Substitutions in a nanobody against a HigA family antidote protein

The target is an addiction module antidote protein of the HigA family, from Silvanigrella aquatica.

Target sequence: MYKSETFISMPTSGWEVNVKPVSPGEILQEEFLKPFRMSQSQLAKILSCDVKTINKICNGRSSITARTALGFAKVFGTSPEFWLQLQIATDLWAERNREEKIA

Starting nanobody, numbered sequentially along the chain: QVQLVESGGGLVQAGGSLRLSCAASGRTFRIRLVGWFRQAPGKEREIVGAIMASLDSAYYADSVRGRVTISRDYAQNTVYLQMNSLKPEDTAVYYCAAFASSPNGSYSSRGFKVYWGQGTQVTVSS

This is the structural model for those sequences.
Amino acid sequence: MYKSETFISMPTSGWEVNVKPVSPGEILQEEFLKPFRMSQSQLAKILSCDVKTINKICNGRSSITARTALGFAKVFGTSPEFWLQLQIATDLWAERNREEKIA
Amino acid sequence: QVQLVESGGGLVQAGGSLRLSCAASGRTFRIRLVGWFRQAPGKEREIVGAIMASLDSAYYADSVRGRVTISRDYAQNTVYLQMNSLKPEDTAVYYCAAFASSPNGSYSSRGFKVYWGQGTQVTVSS
């Protein structure tokens, strides 16, 4: 096993790297909907929600809520936490990069 | 690895019925979502319907609503597409696709993969 100081390529401080995380909407569209050839409209019908809700999530205009996280978990078999953790990472990155203050 | 094998296709008269099967192998994976798709010559592949493991319902495309039923046999790891009142417009190669998770991957997008079968031909004569 390599020493952590010598080979810290993926440390717990990885979120301090100034690289925008992949949003939950991007993950939904690119890793779930597109490969399964499911449209946003079809997902909305399955979840009995307005297609605008799915569209806003995919475009980053709305956050993942507990309700939508539970819905996606039921459809795709993820945990609901999977979606919420992606949202947390996105929100924290956005906030850290929006408030650049002169220290 | 998950392998999906479709069967049950063939030639059938208009108004007839067929039952397609999608058998999955890959005992270390959990099948979460199974969809049936079809592709007619020169057309884009389109969804016919889908069944979810955690929901007790199936989705059906408008073009087939009322004429198809998707069911699942968990013991045989097989999903069925029962098609009734078949029309010449239903002629296509039918594919199953499965959204599956590895045993330890429920918290990562890399723990989920989509698998496609090779397809089975359905031909509906007029």

Every structure and binding effect described here was predicted by computation rather than measured.

The first step changed the nanobody's L to F at position 33, S to L at 108 and S to F at 109. L33, in CDR1, had rested against target F36 and F76. In CDR3, S109 had contacted target F82, which S108 only grazed. Predicted affinity was far lower, and the variant could not be placed reliably on the target. Three larger side chains may have crowded the aromatic surface, so the starting design remained the running best.

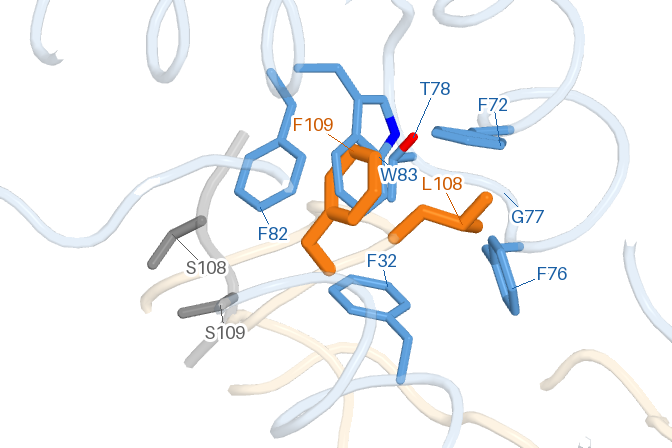
S to F at 109 and S to L at 108 overlaid on the earlier pose near target F76 and F82, with old side chains gray, new ones orange and target residues blue. Dashes in these pictures mark polar contacts in a single prediction; some don't hold up in repeat predictions, and the text doesn't count them.

The second step substituted L to D at position 55 in CDR2, where the leucine had leaned on target K74. This was predicted to boost binding. D55 formed a salt bridge with that lysine, probably a better use of a positively charged neighbor than nonpolar contact alone. The variant became the running best.

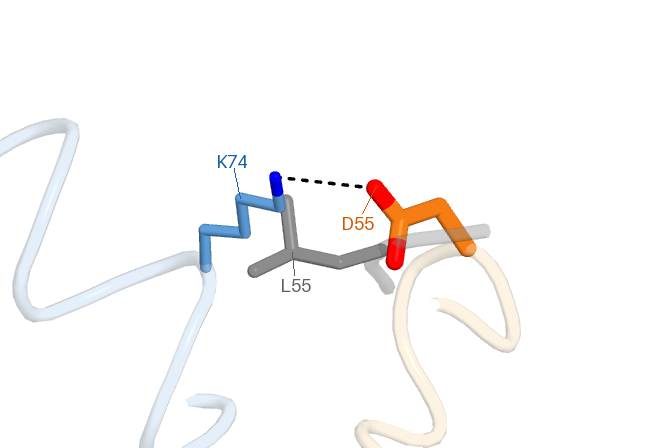
L to D at 55 beside target K74, with the old binder overlaid on the new pose.

Next came F to L at position 99 and V to T at 114, both in CDR3. F99 had sat against target F32, F36 and F76, and V114 against target P35 and F36. Predicted affinity was higher, and both substitutions were carried forward. The new residues kept the same partners, and the nanobody's framework W116 regained a hydrogen bond to the backbone of target P35, present in the starting design. Leucine may fit among the rings more easily, while threonine adds polarity with little change in shape, but their contributions were not separated.

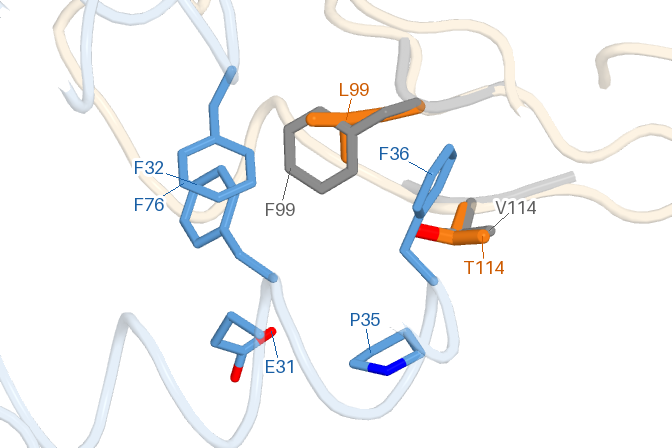
F to L at 99 and V to T at 114, with target F32, P35, F36 and F76.

The fourth step changed CDR3 with P to I at position 103, Y to D at 107 and S to P at 109. P103 had made no lasting contact, Y107 had lain against target S79 and E81, and S109 now touched target I27 and F82. Together these were predicted to boost binding, giving a new running best. I103 stayed clear of the target and D107 merely brushed its F82, while P109 met target I27 and L86. The nanobody's R110 gained a salt bridge with target E31 and its F112 reached target F82, although its S106 lost hydrogen bonds to target S79. The loop seems to have settled differently, perhaps helped by proline's rigidity.

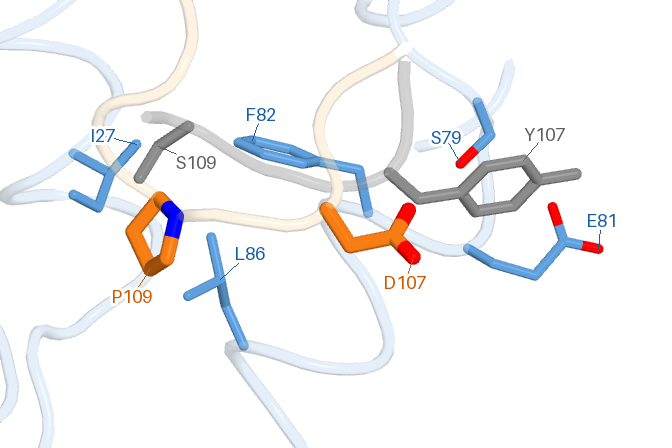
S to P at 109 and Y to D at 107, with target I27, S79, E81, F82 and L86.

The fifth step combined L to W at position 33, L to R at 99 and R to Y at 110. Both leucines had contacted the target's phenylalanine cluster, and R110 had touched target Y2 and paired with target E31. Predicted affinity fell sharply, with no dependable binding arrangement. Added bulk, a charge in a hydrophobic patch and removal of a salt bridge could each have contributed. None was kept.

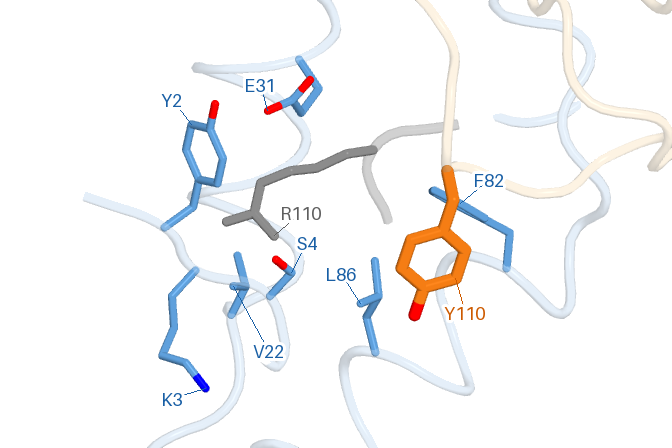
R to Y at 110 overlaid on the earlier pose, near target Y2 and E31.

The sixth step made S to N at position 54, Y to L at 59 and S to T at 108. In CDR2, S54 had hydrogen-bonded to the backbone of target K74 and Y59 had rested on target I46, while S108 in CDR3 skimmed target F82. The combination was predicted to diminish binding and was set aside. L59 and T108 retained those contacts, but N54 only brushed target A73, K74 and G77, and the nanobody's M52 lost touch with K74. The missing hydrogen bond is one plausible cause.

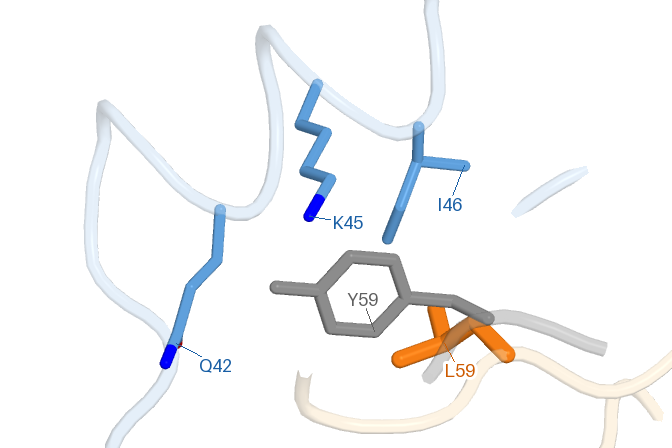
Y to L at 59, with target Q42, K45 and I46.

Then came R to N at position 32, L to I at 99 and S to G at 106. The nanobody's R32, in CDR1, had touched target G77, L99 had occupied the phenylalanine cluster, and S106 had grazed target F82. Predicted affinity was about the same, so the running best stood. N32 contacted target F76 and G77, I99 kept leucine's partners, and G106 had no stable contact. The nanobody's D107 gained a hydrogen bond to target S79, and its P109 traded target L86 for F82. Position 99 apparently accepted either aliphatic isomer, at least in this company.

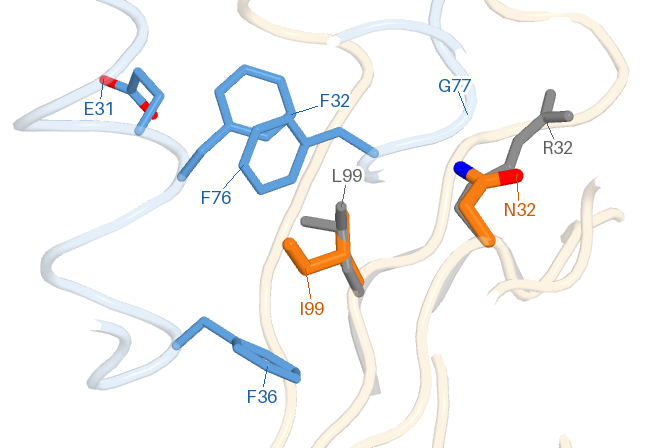
L to I at 99 and R to N at 32, with target F32, F36, F76 and G77.

The eighth step introduced G to F at position 35 in CDR1 and T to M at 114. The glycine had made only glancing contact with target F36, while T114 lay against target P35 and F36. The pair was predicted to diminish binding greatly and was dropped. No convincing complex emerged, possibly because there was too little room around target F36 for the larger side chains.

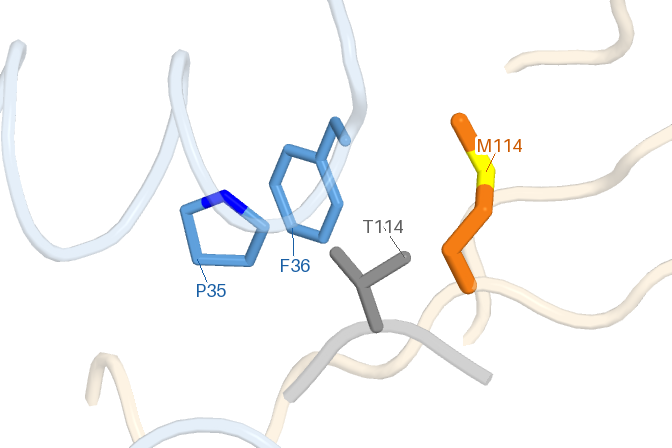
T to M at 114, with target P35 and F36.

The ninth step restored two starting residues, through L to F at position 99 and P to S at 109. L99 had contacted target F32, F36 and F76, and P109 target I27 and L86. Predicted affinity was much lower. F99 kept the same neighbors, but S109 lay against target E31 instead. The nanobody's F112 lost target F82, and its W116 lost both target F36 and the hydrogen bond to target P35. This supported keeping L99 and P109, without showing which mattered more.

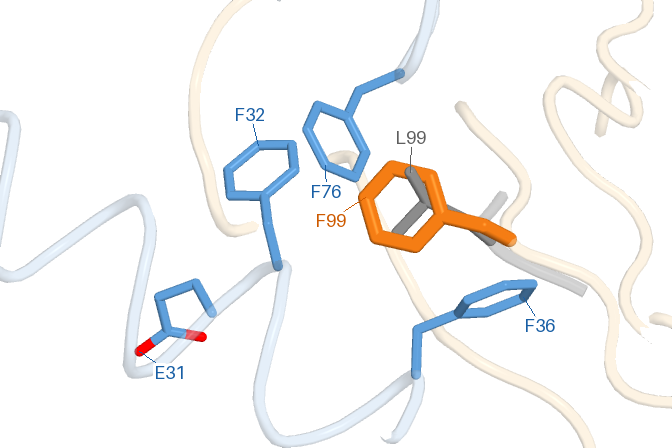
L to F at 99, with target F32, F36 and F76.

The tenth step paired Y to L at position 59 with A to H at 98 in CDR3. Y59 had leaned on target I46, and A98 had lightly touched target F36. Predicted affinity dropped, and neither was retained. Both new residues kept those contacts, while the nanobody's S54 lay less closely against target K74. The contacts explain little here, although both variants carrying L59 had lower predicted affinity.

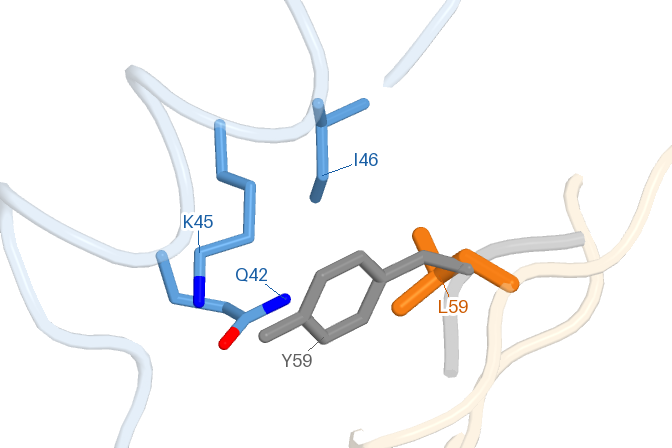
Y to L at 59 beside target I46, with Q42 and K45 also drawn.

D to S at position 107 and T to I at 114 followed. D107 had skimmed target F82, and T114 had met target P35 and F36. These were predicted to diminish binding, leaving the running best in place. The new residues had the same partners, but the nanobody's R110 lost its salt bridge with target E31 and its P109 moved from target L86 to F82. The cost may therefore have come indirectly, through the way CDR3 sat.

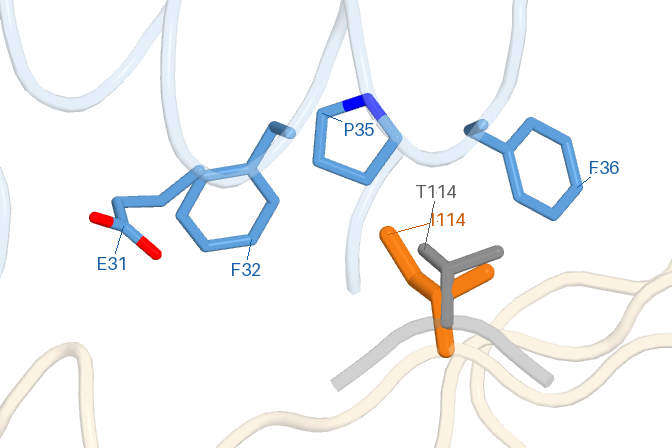
T to I at 114, with target E31, F32, P35 and F36.

The twelfth step made R to N at position 32, R to P at 110 and F to Y at 112. R32 had touched target G77, R110 had paired with target E31, and F112 had nestled against target F32, T78 and F82. Predicted affinity was far lower, the docking was uncertain, and the set was discarded. Since N32 had been tolerated in another combination, the likelier causes were proline removing the salt bridge and constraining the loop, or a hydroxyl entering a largely nonpolar site.

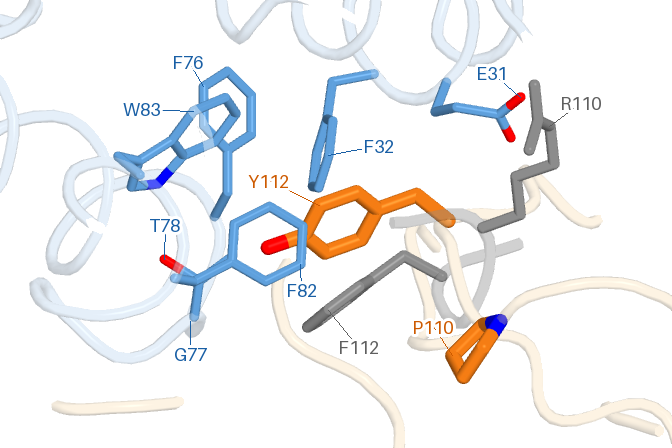
F to Y at 112 and R to P at 110 overlaid on the earlier pose, with target E31, F32, T78 and F82.

The next step changed V to I at position 34 in CDR1, S to A at 57 in CDR2 and P to K at 109. V34 and S57 had grazed target F36 and K74 respectively, while P109 sat on target I27 and L86. A large loss of binding was predicted, so none was adopted. The nanobody shifted, leaving I34 faintly touching target W15, and A57 and K109 without lasting contacts. A flexible, charged lysine was probably a poor match for proline's hydrophobic site, though it was not tested alone.

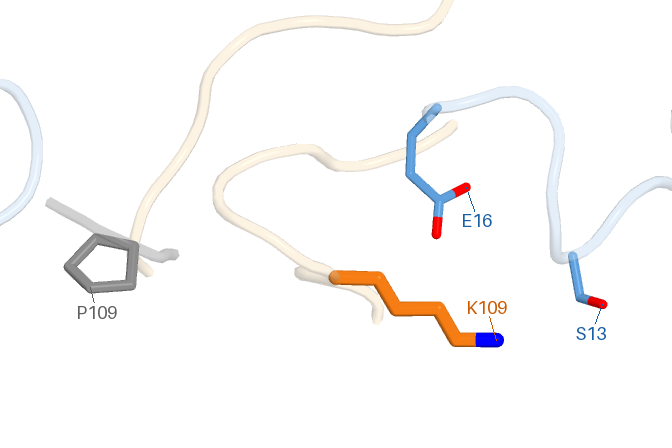
P to K at 109 with target S13 and E16, the old binder overlaid on the new pose.

The fourteenth step was L to K at position 33, where leucine had rested against target F36 and F76. This single substitution was predicted to diminish binding severely and was rejected. The nanobody took a different pose, with K33 against target W15 and hydrogen-bonded to its backbone. The aromatic patch likely could not accommodate a charge, and the new bond did not compensate.

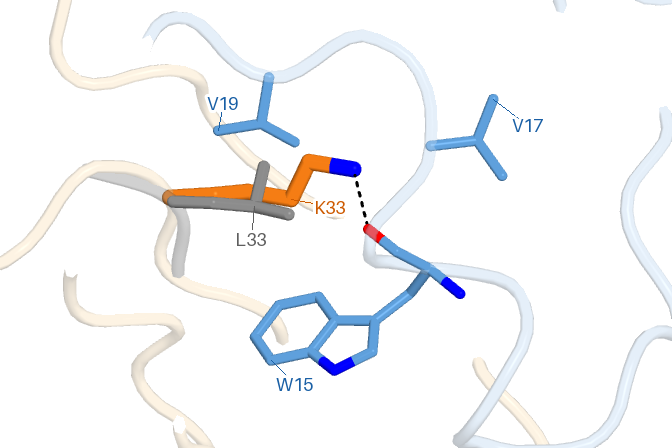
L to K at 33 with target W15, V17 and V19, the old binder overlaid on the new pose.

The fifteenth step joined R to L at position 32 with P to G at 109. The arginine had contacted target G77, and the proline target I27 and L86. Predicted affinity fell steeply, no trustworthy pose was found, and the running best held. Glycine would remove both proline's nonpolar surface and its backbone restraint, but L32 may also have been responsible.

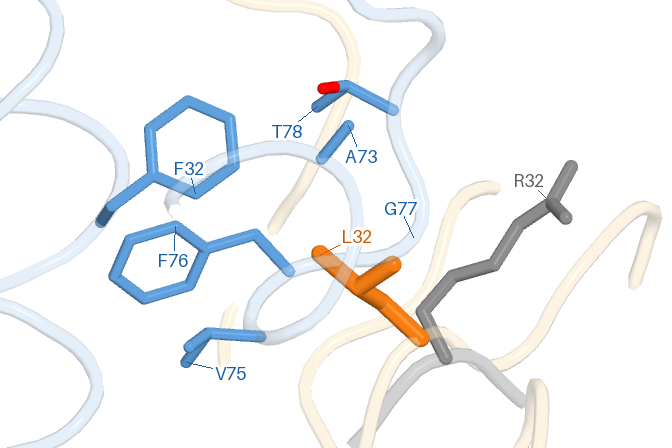
R to L at 32 overlaid on the earlier pose, near target F76, G77 and T78.

The sixteenth step substituted R to Y at position 32 and S to F at 57. R32 had lain beside target G77, and S57 just within reach of target K74. The pair was predicted to diminish binding markedly and was not kept. The complex could not be modelled with confidence, so crowding by either ring remains only a guess.

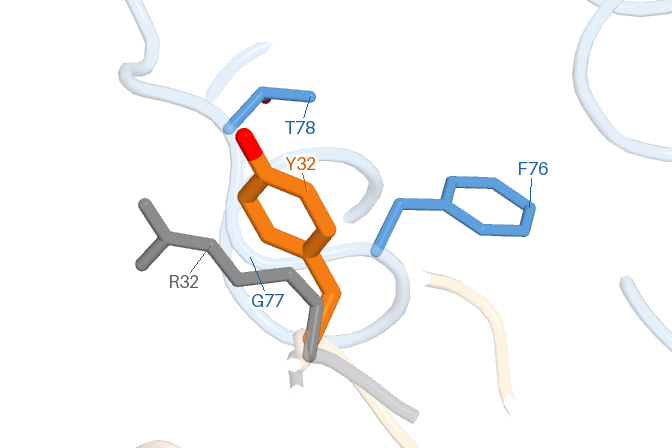
R to Y at 32 overlaid on the earlier pose, with target F76, G77 and T78.

The seventeenth step made Y to Q at position 59, where the ring had lain on target I46. Predicted affinity was far lower, without a well-defined pose, and tyrosine stayed. Polar, flexible glutamine probably could not cover the isoleucine as a broad ring did. The smaller predicted losses in variants with nonpolar leucine here fit that reading.

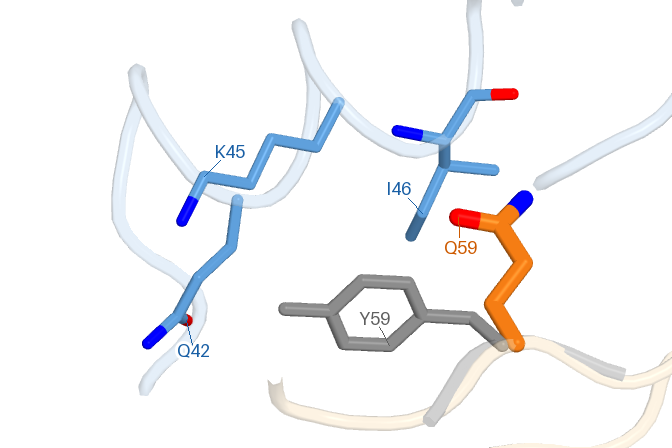
Y to Q at 59 overlaid on the earlier pose, with target Q42, K45 and I46.

The eighteenth step changed S to A at position 106, where serine had only brushed target F82. Predicted affinity was essentially unchanged, and the running best remained. A106 made no persistent contact, suggesting that the serine hydroxyl contributed little in this loop arrangement.

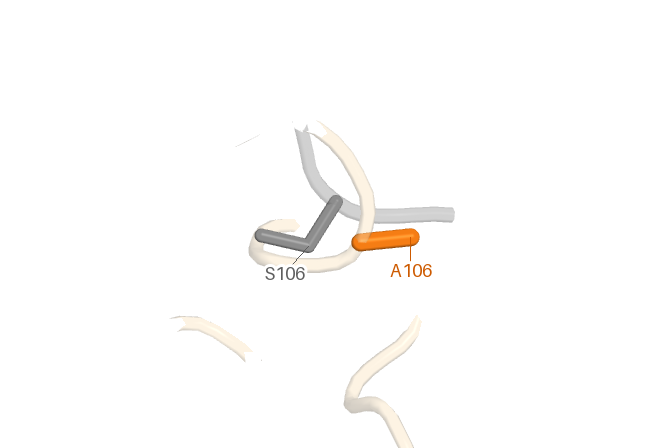
S to A at 106, with no target residue close enough to be drawn.

The best design overall came from the fourth step, with a confidently modelled interface and far higher predicted affinity than the start. It carried L to D at 55, F to L at 99, P to I at 103, Y to D at 107, S to P at 109 and V to T at 114.

Final sequence: QVQLVESGGGLVQAGGSLRLSCAASGRTFRIRLVGWFRQAPGKEREIVGAIMASDDSAYYADSVRGRVTISRDYAQNTVYLQMNSLKPEDTAVYYCAALASSINGSDSPRGFKTYWGQGTQVTVSS

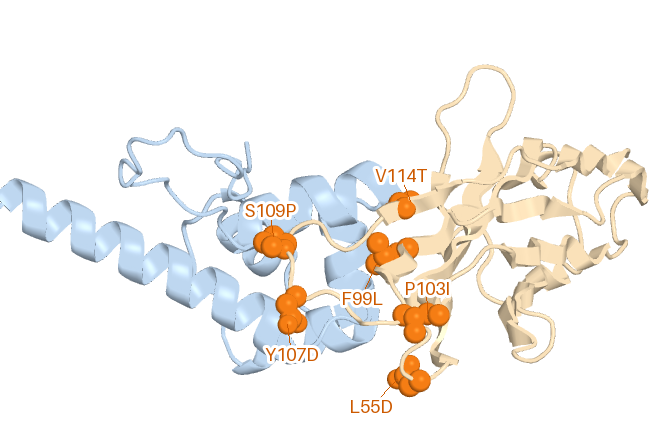
The whole final complex, with the target pale blue, the binder pale orange and side chains that differ from the start as orange spheres.

The predictions favor a binder that covers the target's F32, F36 and F76 with moderately sized aliphatic side chains: leucine at nanobody position 33, and leucine or possibly isoleucine at 99. Around them, the favored nanobody has P109 on target I27 and L86, F112 against target F32, T78 and F82, and compact T114 beside target P35. Its framework F37 and W116 also meet target F36 and R37, with W116 bonding to the backbone of target P35. An aromatic ring at nanobody position 59 appears to suit target I46.

At the edges, the predictions favor complementary charges, with nanobody D55 facing target K74, D62 facing target K45 and R110 facing target E31, plus the hydrogen bond from nanobody S54 to the backbone of target K74. Of these, only D55 was tested alone. The predictions argue against a charge at nanobody position 33 and glutamine at 59. Less certainly, because the substitutions came in groups, they also disfavor extra bulk around the phenylalanine cluster and replacing the nanobody's P109 or R110.